# Side-chain replacements in a minibinder for SixA

The target was the phosphohistidine phosphatase SixA from Planctomycetales.

Target sequence: MDADLELWLMRHGEAEHSAGSDGERALSERGRQQVRQFARWMAGRVPAPDLVWHSPLRRARETAELIADEYGMLSDLQEQSLLAPGLQADRLVSALAERAVTRVVCVGHQPDIGRALADLVGGSRILIPPGLCAGVVFTGPISVGAGSLRWLADPAWFGG

Starting minibinder sequence: MIRVRVVFTDGAEEEVSEEVVRRFLERLRELLLRFLGRKVRRDGATLEITVIASREAVERLAR

The predicted pose of the binder on its target:
Amino acid sequence: MDADLELWLMRHGEAEHSAGSDGERALSERGRQQVRQFARWMAGRVPAPDLVWHSPLRRARETAELIADEYGMLSDLQEQSLLAPGLQADRLVSALAERAVTRVVCVGHQPDIGRALADLVGGSRILIPPGLCAGVVFTGPISVGAGSLRWLADPAWFGG
Amino acid sequence: MIRVRVVFTDGAEEEVSEEVVRRFLERLRELLLRFLGRKVRRDGATLEITVIASREAVERLAR
């Protein structure tokens, strides 16, 4: 039995500068538009993920909501505190290894997403712009260093 | 080795010259080698990475 997992590791979309607390910063209108365009393009070509996980912070939740909405799976949206600032790749792989799933979306923050991506695929430091999503595939055990980077999608590319 | 290919989001493949696509892919491969070069050299593996982009984004990066 081949246990493939495809992980969508995504930095939340562009956010407002907000006068309130950092955790309450919403996506900007440009960020919402870009994430929605990405999600719509993916939903027309890629099967629905099994899980959509997001950081507790508003901008990550809103990013995940836009993706889940395009797939008709808002009821499967899950807040995961491990994706809050401070995300570590080893905790992410441990959480994923307990699941019998094939595709998971995880929305988090820089610099954590760039560090996690590097750790998962055994790469060097990476800078992740807002809204960039990386597709990482695991064949066999889900562990740090075992991922293969398969694709990159930058929402900014959909609108120029 | 890193092999990069592009998938166009807006169906514009015919509207972008082969030269522009080549420059885009070369620049992305260079960027990805900075991020993954040590691992690729150590393992001796070939990675194939698909980049999802619009015509406008491809032309912008290729400049």

Every structure and binding outcome described here came from computation, not from experiment.

## Trial 1: p.Thr9Pro

The p.Thr9Pro replacement severely compromised predicted affinity for the target. Binder Thr9, in the loop after the first strand, had rested against target Trp41 and Phe158 and made a hydrogen bond from its backbone to Trp41. With proline there, the binder could not be placed reliably. Proline restricts the backbone and has no amide hydrogen, so it may have distorted the loop. The starting design remained the incumbent.

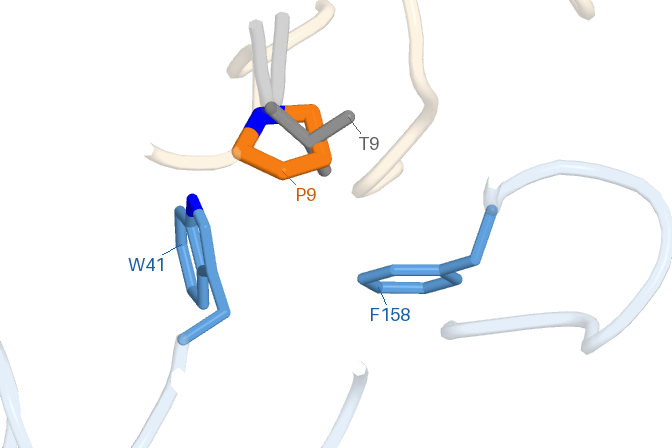
The p.Thr9Pro replacement beside target Trp41 and Phe158, with the old side chain gray, the new one orange and target residues blue. Here and below, any dashes link polar atoms that lie close in one sampled model; the text goes by what most predictions agree on, which may be fewer bonds.

## Trial 2: p.Leu36Gln

In the p.Leu36Gln variant, predicted recognition of the target was far poorer than in the incumbent. Leu36, on the binder's first helix, had nestled against target Val121 and Leu149, whereas glutamine only grazed them. Binder Lys39 also lost its contact with target Gly122. New hydrogen bonds, from the binder's Arg34 backbone to target Ser124 and from binder Lys39 to the backbone of target Gly147, did not compensate. A polar amide was probably a poor partner for two aliphatic side chains, and leucine stayed.

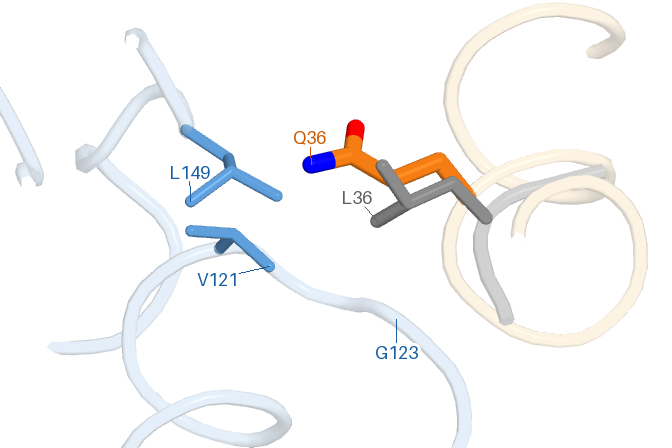
The p.Leu36Gln replacement with target Val121, Gly123 and Leu149.

## Trial 3: p.Leu32Trp

In the presence of p.Leu32Trp, modelled binding appeared diminished. Binder Leu32, a turn earlier on the same helix, had made only glancing contact with target Leu149 and Leu152. Tryptophan engaged both and reached target Leu117, Pro129 and Pro130, while binder Lys39 came away from target Val121. The bulky indole may have gained its contacts at the expense of the helix's seating. It was not kept.

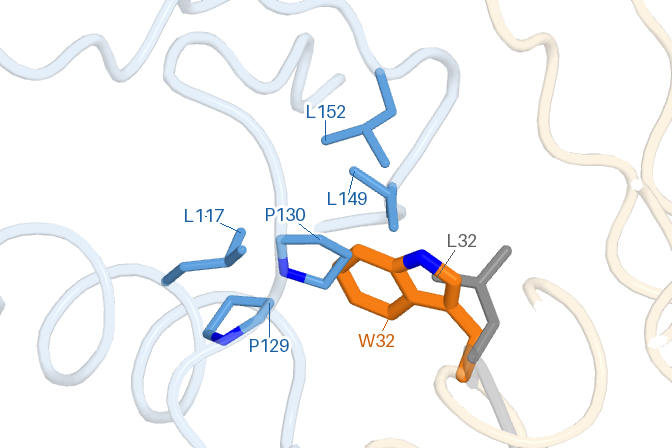
The p.Leu32Trp replacement among target Leu117, Pro129, Pro130, Leu149 and Leu152.

## Trial 4: p.Leu32Ile

Following p.Leu32Ile, the binder was predicted to bind much more weakly. Isoleucine merely brushed target Leu152. Elsewhere, binder Phe35 picked up target Pro129 and binder Ile52 lost target Ala153. Since the two isomers are similarly hydrophobic, shape was the likelier cause: isoleucine branches next to the backbone and may have sat less comfortably in this helix. Leu32 was retained.

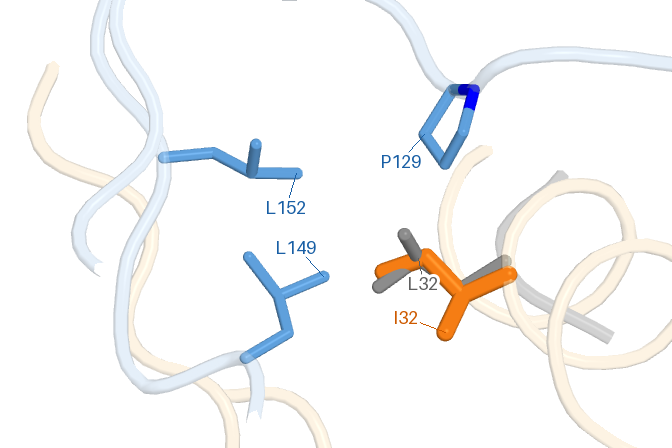
The p.Leu32Ile replacement near target Pro129, Leu149 and Leu152.

## Trial 5: p.Ile49Ala

For the p.Ile49Ala variant, computed affinity fell relative to the incumbent. Ile49, on the binder's second strand, had lain against target Leu149, while alanine scarcely reached that residue or its neighbour Arg150. A lone methyl group presumably covered too little of this hydrophobic surface, and the incumbent stood.

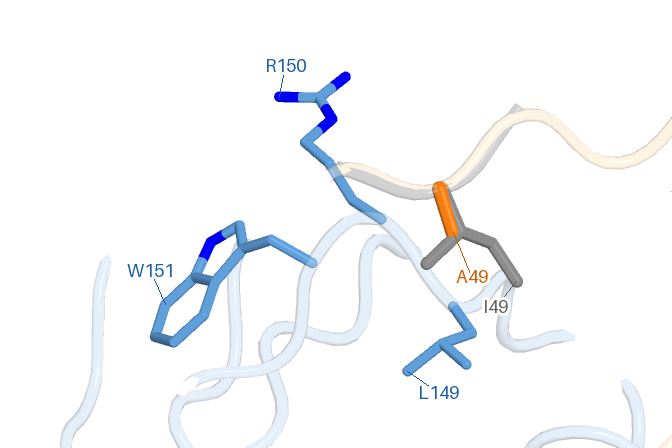
The p.Ile49Ala replacement opposite target Leu149, Arg150 and Trp151.

## Trial 6: p.Arg60Met

Carrying p.Arg60Met, the binder was predicted to bind much like the incumbent. Neither arginine nor methionine at this position on the binder's second helix made a persistent contact with the target, which would explain why removing the charge mattered so little. The replacement was not carried forward.

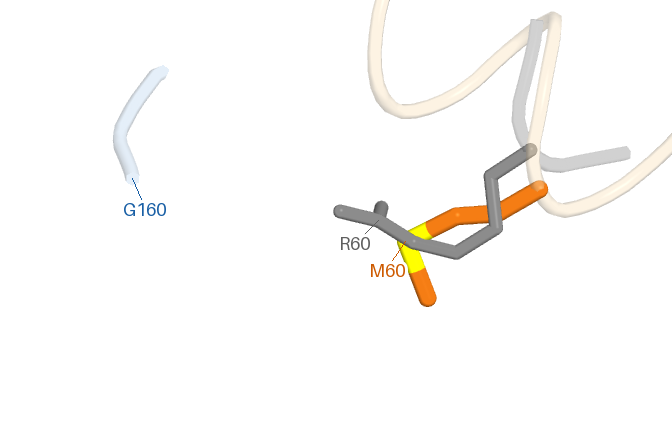
The p.Arg60Met replacement with target Gly160.

## Trial 7: p.Ile49Asp and p.Ala57Val

Together, p.Ile49Asp and p.Ala57Val greatly compromised predicted affinity. Binder Ile49 had contacted target Leu149, and binder Ala57, on the second helix, had sat against target Trp157. The variant gave no trustworthy arrangement of the complex. A carboxylate beside a leucine would be costly to bury, and valine might have crowded the tryptophan, but the two effects could not be separated. Both replacements were dropped.

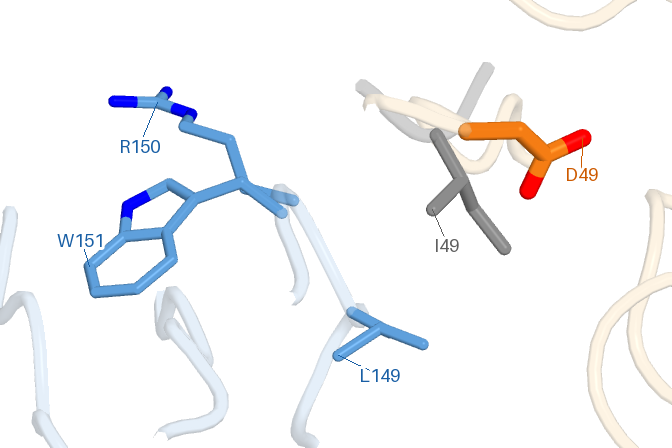
The p.Ile49Asp replacement with target Leu149, Arg150 and Trp151.

## Trial 8: p.Leu36Ala

In the p.Leu36Ala variant, modelled recognition was far poorer than in the incumbent. Alanine removed most of the binder side chain that had met target Val121 and Leu149, and no dependable binding mode emerged. Taken with the glutamine result, this suggested that the site needed both the reach and the nonpolar character of leucine, which was kept.

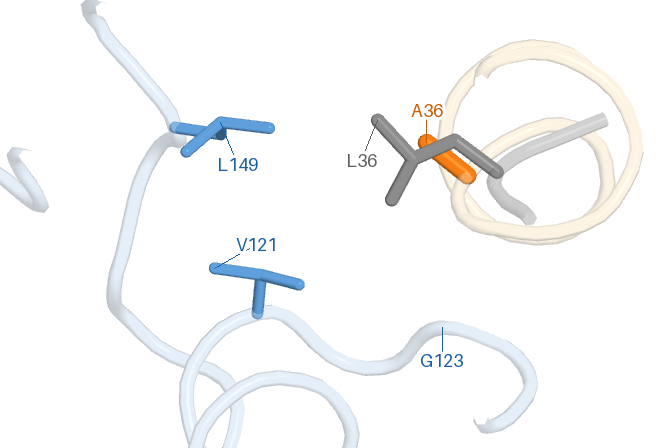
The p.Leu36Ala replacement facing target Val121, Gly123 and Leu149.

## Trial 9: p.Glu14Asn

With p.Glu14Asn present, predicted binding appeared enhanced. This binder loop position had no lasting contact with the target before or after, and the backbone hydrogen bond from binder Thr9 to target Trp41 disappeared. The contacts did not explain the gain, though they hinted that proline at position 9 had cost more than that bond alone. The variant became the incumbent.

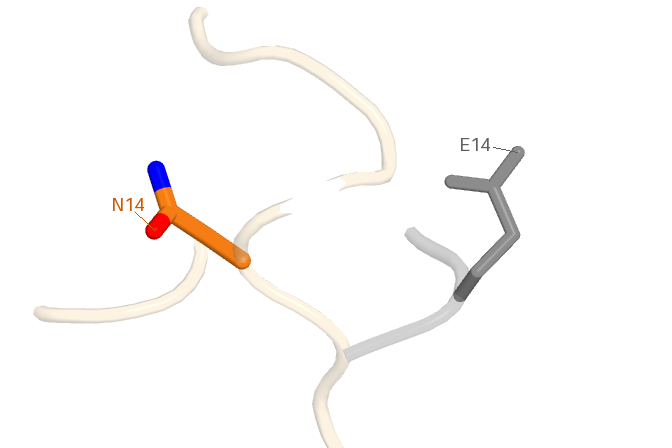
The p.Glu14Asn replacement, with the old binder laid onto the new pose and no target residue near enough to draw.

## Trial 10: p.Val7Glu

Following p.Val7Glu, the binder was predicted to bind more strongly. Val7, on the binder's first strand, had leaned on target Trp41, and glutamate preserved that contact, plausibly through its methylene groups. Binder Leu32 also gained a contact with target Pro129. Nearby target Arg45 might have favored a negative charge, but no salt bridge was seen, so that remained conjecture. Glu7 joined Asn14 in the incumbent.

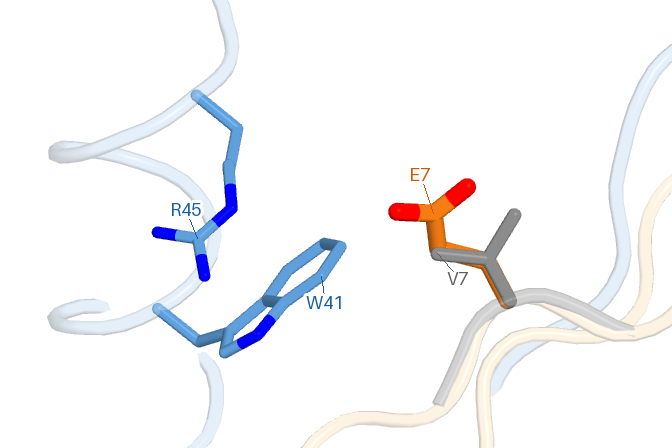
The p.Val7Glu replacement with target Trp41 and Arg45.

## Trial 11: p.Lys39Gln and p.Ala53Gly

For the variant with p.Lys39Gln and p.Ala53Gly, computed affinity fell steeply. In the incumbent, Lys39 on the first helix had hydrogen-bonded to the backbone of target Val121 and Gly145 and lain against Gly122. Binder Ala53, on the second strand, had touched target Trp157. The variant's position on the target was uncertain. Glutamine lacks lysine's charge and reach, and glycine removes a methyl group while loosening a strand, so either could have been responsible. Neither was adopted.

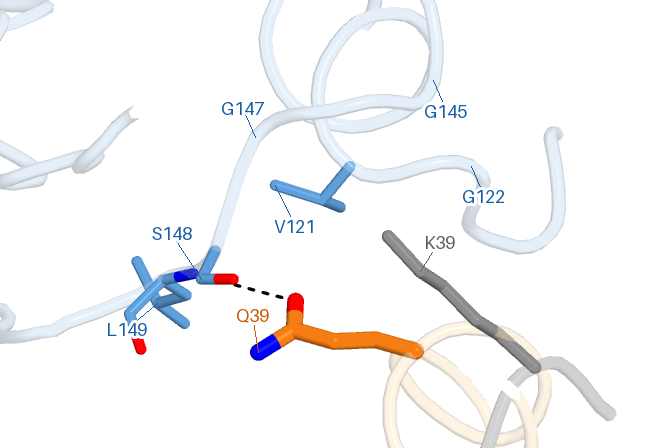
The p.Lys39Gln replacement among target Val121, Gly122, Gly145, Gly147, Ser148 and Leu149.

## Trial 12: p.Ile49Val

Carrying p.Ile49Val, the binder was expected to bind about as well as the incumbent. Valine held on to target Leu149 and added Leu152, while binder Ile52 lost target Ala153 and binder Glu56 lost target Gly160. Unlike alanine, valine keeps the branched hydrophobic shape that suits a strand, and that apparently sufficed. The incumbent was unchanged.

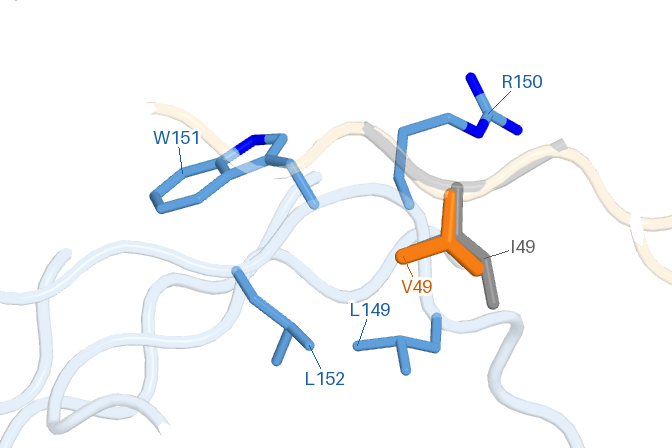
The p.Ile49Val replacement opposite target Leu149, Arg150, Trp151 and Leu152.

## Trial 13: p.Arg41Glu

The p.Arg41Glu replacement compromised predicted affinity. Binder Arg41, on the first helix, had no stable contact with the target, and nor did glutamate, so the contacts offered no explanation. The charge reversal may have acted on the binder's own fold or through longer-range electrostatics. Arginine stayed.

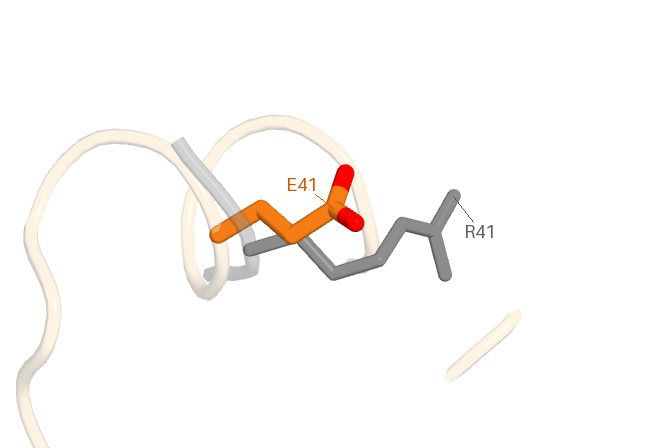
The p.Arg41Glu replacement, with no target residue near enough to draw.

## Trial 14: p.Phe8Trp and p.Ile49Val

In the variant combining p.Phe8Trp and p.Ile49Val, predicted recognition was improved over the incumbent. Trp8, on the binder's first strand, only skimmed target Trp41, as phenylalanine had, while binder Val49 met target Leu149, Trp151 and Leu152. Contacts along the binder's first helix also changed: Phe24 and Leu28 gained target Trp157, Leu28 left target Pro130, and Leu31 exchanged target Pro129 for Ile126. Binder Thr9 lost target Phe158.

Valine alone had been neutral in the same background, so the gain probably depended on Trp8, by itself or together with Val49. With so little direct contact, the larger ring may have worked by adjusting the binder's internal packing. Both replacements entered the incumbent.

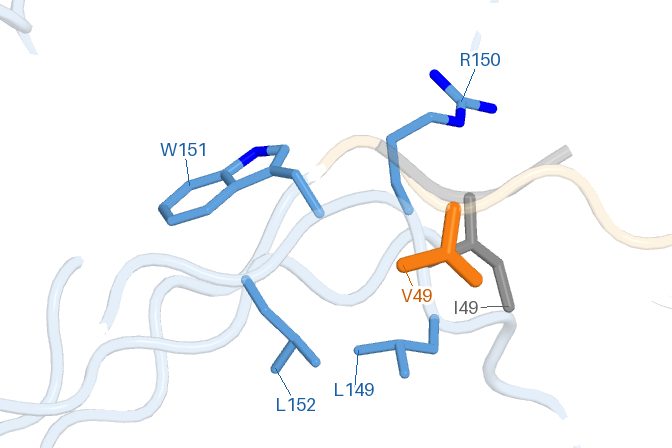
The p.Ile49Val replacement in the paired variant, with target Leu149, Arg150, Trp151 and Leu152.

## Trial 15: p.Ile52Asn

In the presence of p.Ile52Asn, modelled binding appeared greatly diminished. Ile52, on the binder's second strand, had set its side chain against target Trp41 and Ala153 while its backbone hydrogen-bonded to that of target Leu152. No convincing complex was obtained with asparagine. Being polar and a poor strand former, it may have undermined both the hydrophobic contact and the strand pairing. Isoleucine was retained.

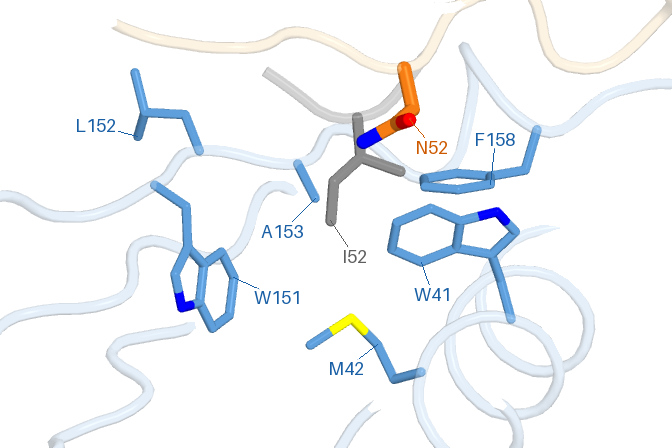
The p.Ile52Asn replacement among target Trp41, Met42, Trp151, Leu152, Ala153 and Phe158.

## Trial 16: p.Leu61Glu

Following p.Leu61Glu, the binder was predicted to bind more weakly. Leu61, on the binder's second helix, had been one of several nonpolar residues around target Trp157. Glutamate made only marginal contact with that residue and with target Ala156. The charged group probably preferred solvent and left the indole less well covered. The replacement was discarded.

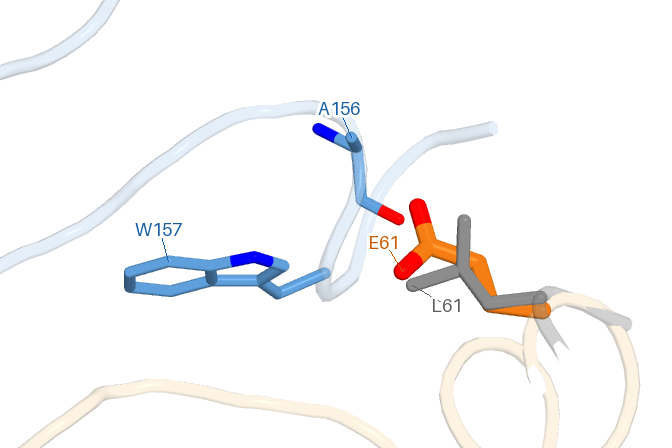
The p.Leu61Glu replacement beside target Ala156 and Trp157.

## Trial 17: p.Ile52Arg and p.Ser54His

For the variant with p.Ile52Arg and p.Ser54His, computed affinity dropped far below the incumbent's. Binder Ser54, in the loop after the second strand, had shared a backbone hydrogen bond with target Trp157 and touched Phe158. The variant could not be positioned with any assurance. Arginine would have brought a long, charged chain to the site between target Trp41 and Ala153, and histidine might have crowded the loop. The loss could not be assigned to either, and neither was kept.

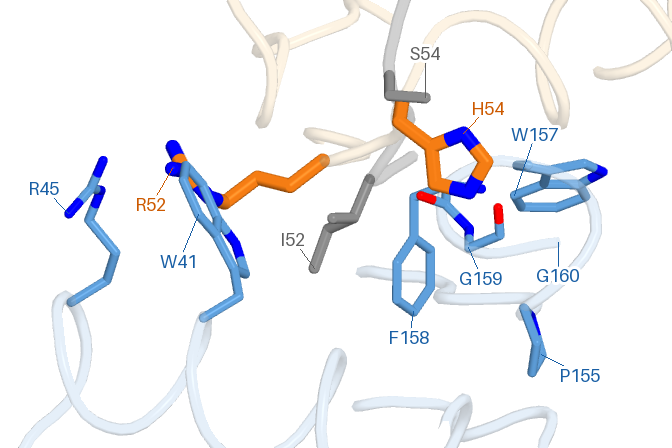
The p.Ile52Arg and p.Ser54His variant laid onto the earlier design's pose, with target residues including Trp41, Arg45, Trp157 and Phe158.

## Trial 18: p.Leu32Ala and p.Ile52Gln

Carrying p.Leu32Ala and p.Ile52Gln, the binder was predicted to bind far worse than the incumbent. Alanine shortened a helix side chain lying at the edge of target Leu149 and Leu152, and glutamine put a polar group where isoleucine had met target Trp41 and Ala153. The model settled on no reliable complex. Both binder positions had already proved sensitive to other single replacements, so both may have contributed. The incumbent stood.

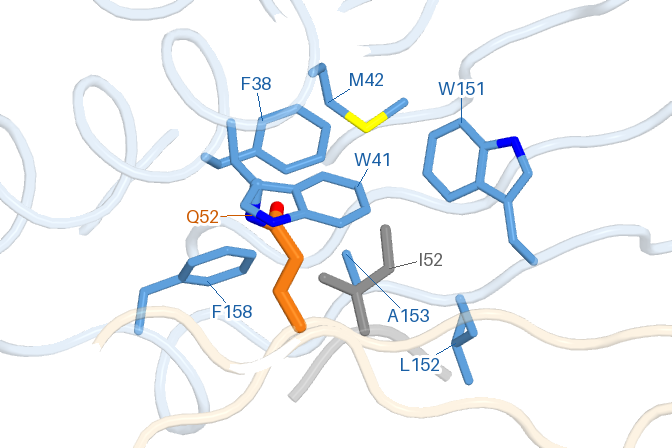
The p.Ile52Gln replacement among target Phe38, Trp41, Met42, Trp151, Leu152, Ala153 and Phe158.

## Trial 19: p.Phe24Leu and p.Ser54Thr

The pairing of p.Phe24Leu and p.Ser54Thr severely compromised predicted affinity. Phe24, on the binder's first helix, had contacted target Trp157, whereas leucine found no consistent partner on the target. Binder Thr54 kept serine's contacts and added hydrogen bonds to the backbone of target Trp157 and Phe158. Binder Thr9 and Ile52 gained target Phe158 as binder Ala57 lost it, and binder Phe35 gained target Leu149. Losing the aromatic contact may have outweighed these additions, although an unfavorable effect of threonine could not be excluded. Neither replacement was carried forward.

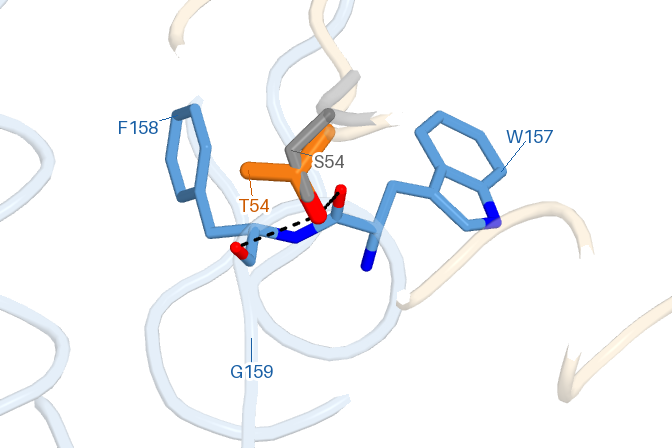
The p.Ser54Thr replacement beside target Trp157, Phe158 and Gly159.

## The design with p.Val7Glu, p.Phe8Trp, p.Glu14Asn and p.Ile49Val

The best design overall was the incumbent from trial 14. It was predicted to bind far better than the starting design, and its interface was modelled with confidence.

Final sequence: MIRVRVEWTDGAENEVSEEVVRRFLERLRELLLRFLGRKVRRDGATLEVTVIASREAVERLAR

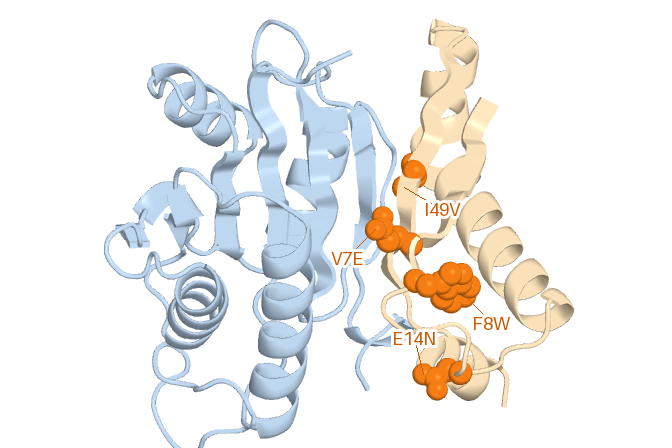
The whole final complex, with the target pale blue, the binder pale orange and the side chains that differ from the start as orange spheres.

## What this target wants from a binder

The predictions favored a binder strand paired with the target's, flanked by hydrophobic side chains. The backbone of binder Thr50 bonded to target Arg150 and Leu152, that of binder Ile52 to target Leu152, and that of binder Ser54 to target Trp157. Binder position 49 suited isoleucine or valine better than alanine. Position 52 favored isoleucine, and every variant with a polar or charged residue there fared far worse.

On the binder's first helix, the models favored leucine at position 36, against target Val121 and Leu149, and at position 32, despite its sparse contacts. Binder Phe35, never replaced, covered target residues from Leu117 to Ile126 and made a backbone bond to Ser124, with binder Leu31 and Lys39 on either side. Target Trp157 was surrounded by binder Phe24, Leu28, Val51, Ala53, Ala57 and Leu61, which argued for keeping that group nonpolar. Near target Trp41, the preferred binder residues were Glu7, Thr9 and, in combination with Val49, Trp8. Away from the target, binder Asn14 and Arg41 were each favored over glutamate, for reasons the contacts did not reveal.

The predictions argued against proline at binder position 9, tryptophan or isoleucine at 32, a small or polar residue at 36, and a negative charge at 61. Extra contacts or hydrogen bonds were not in themselves a sign of better predicted binding, particularly when existing hydrophobic contacts were lost.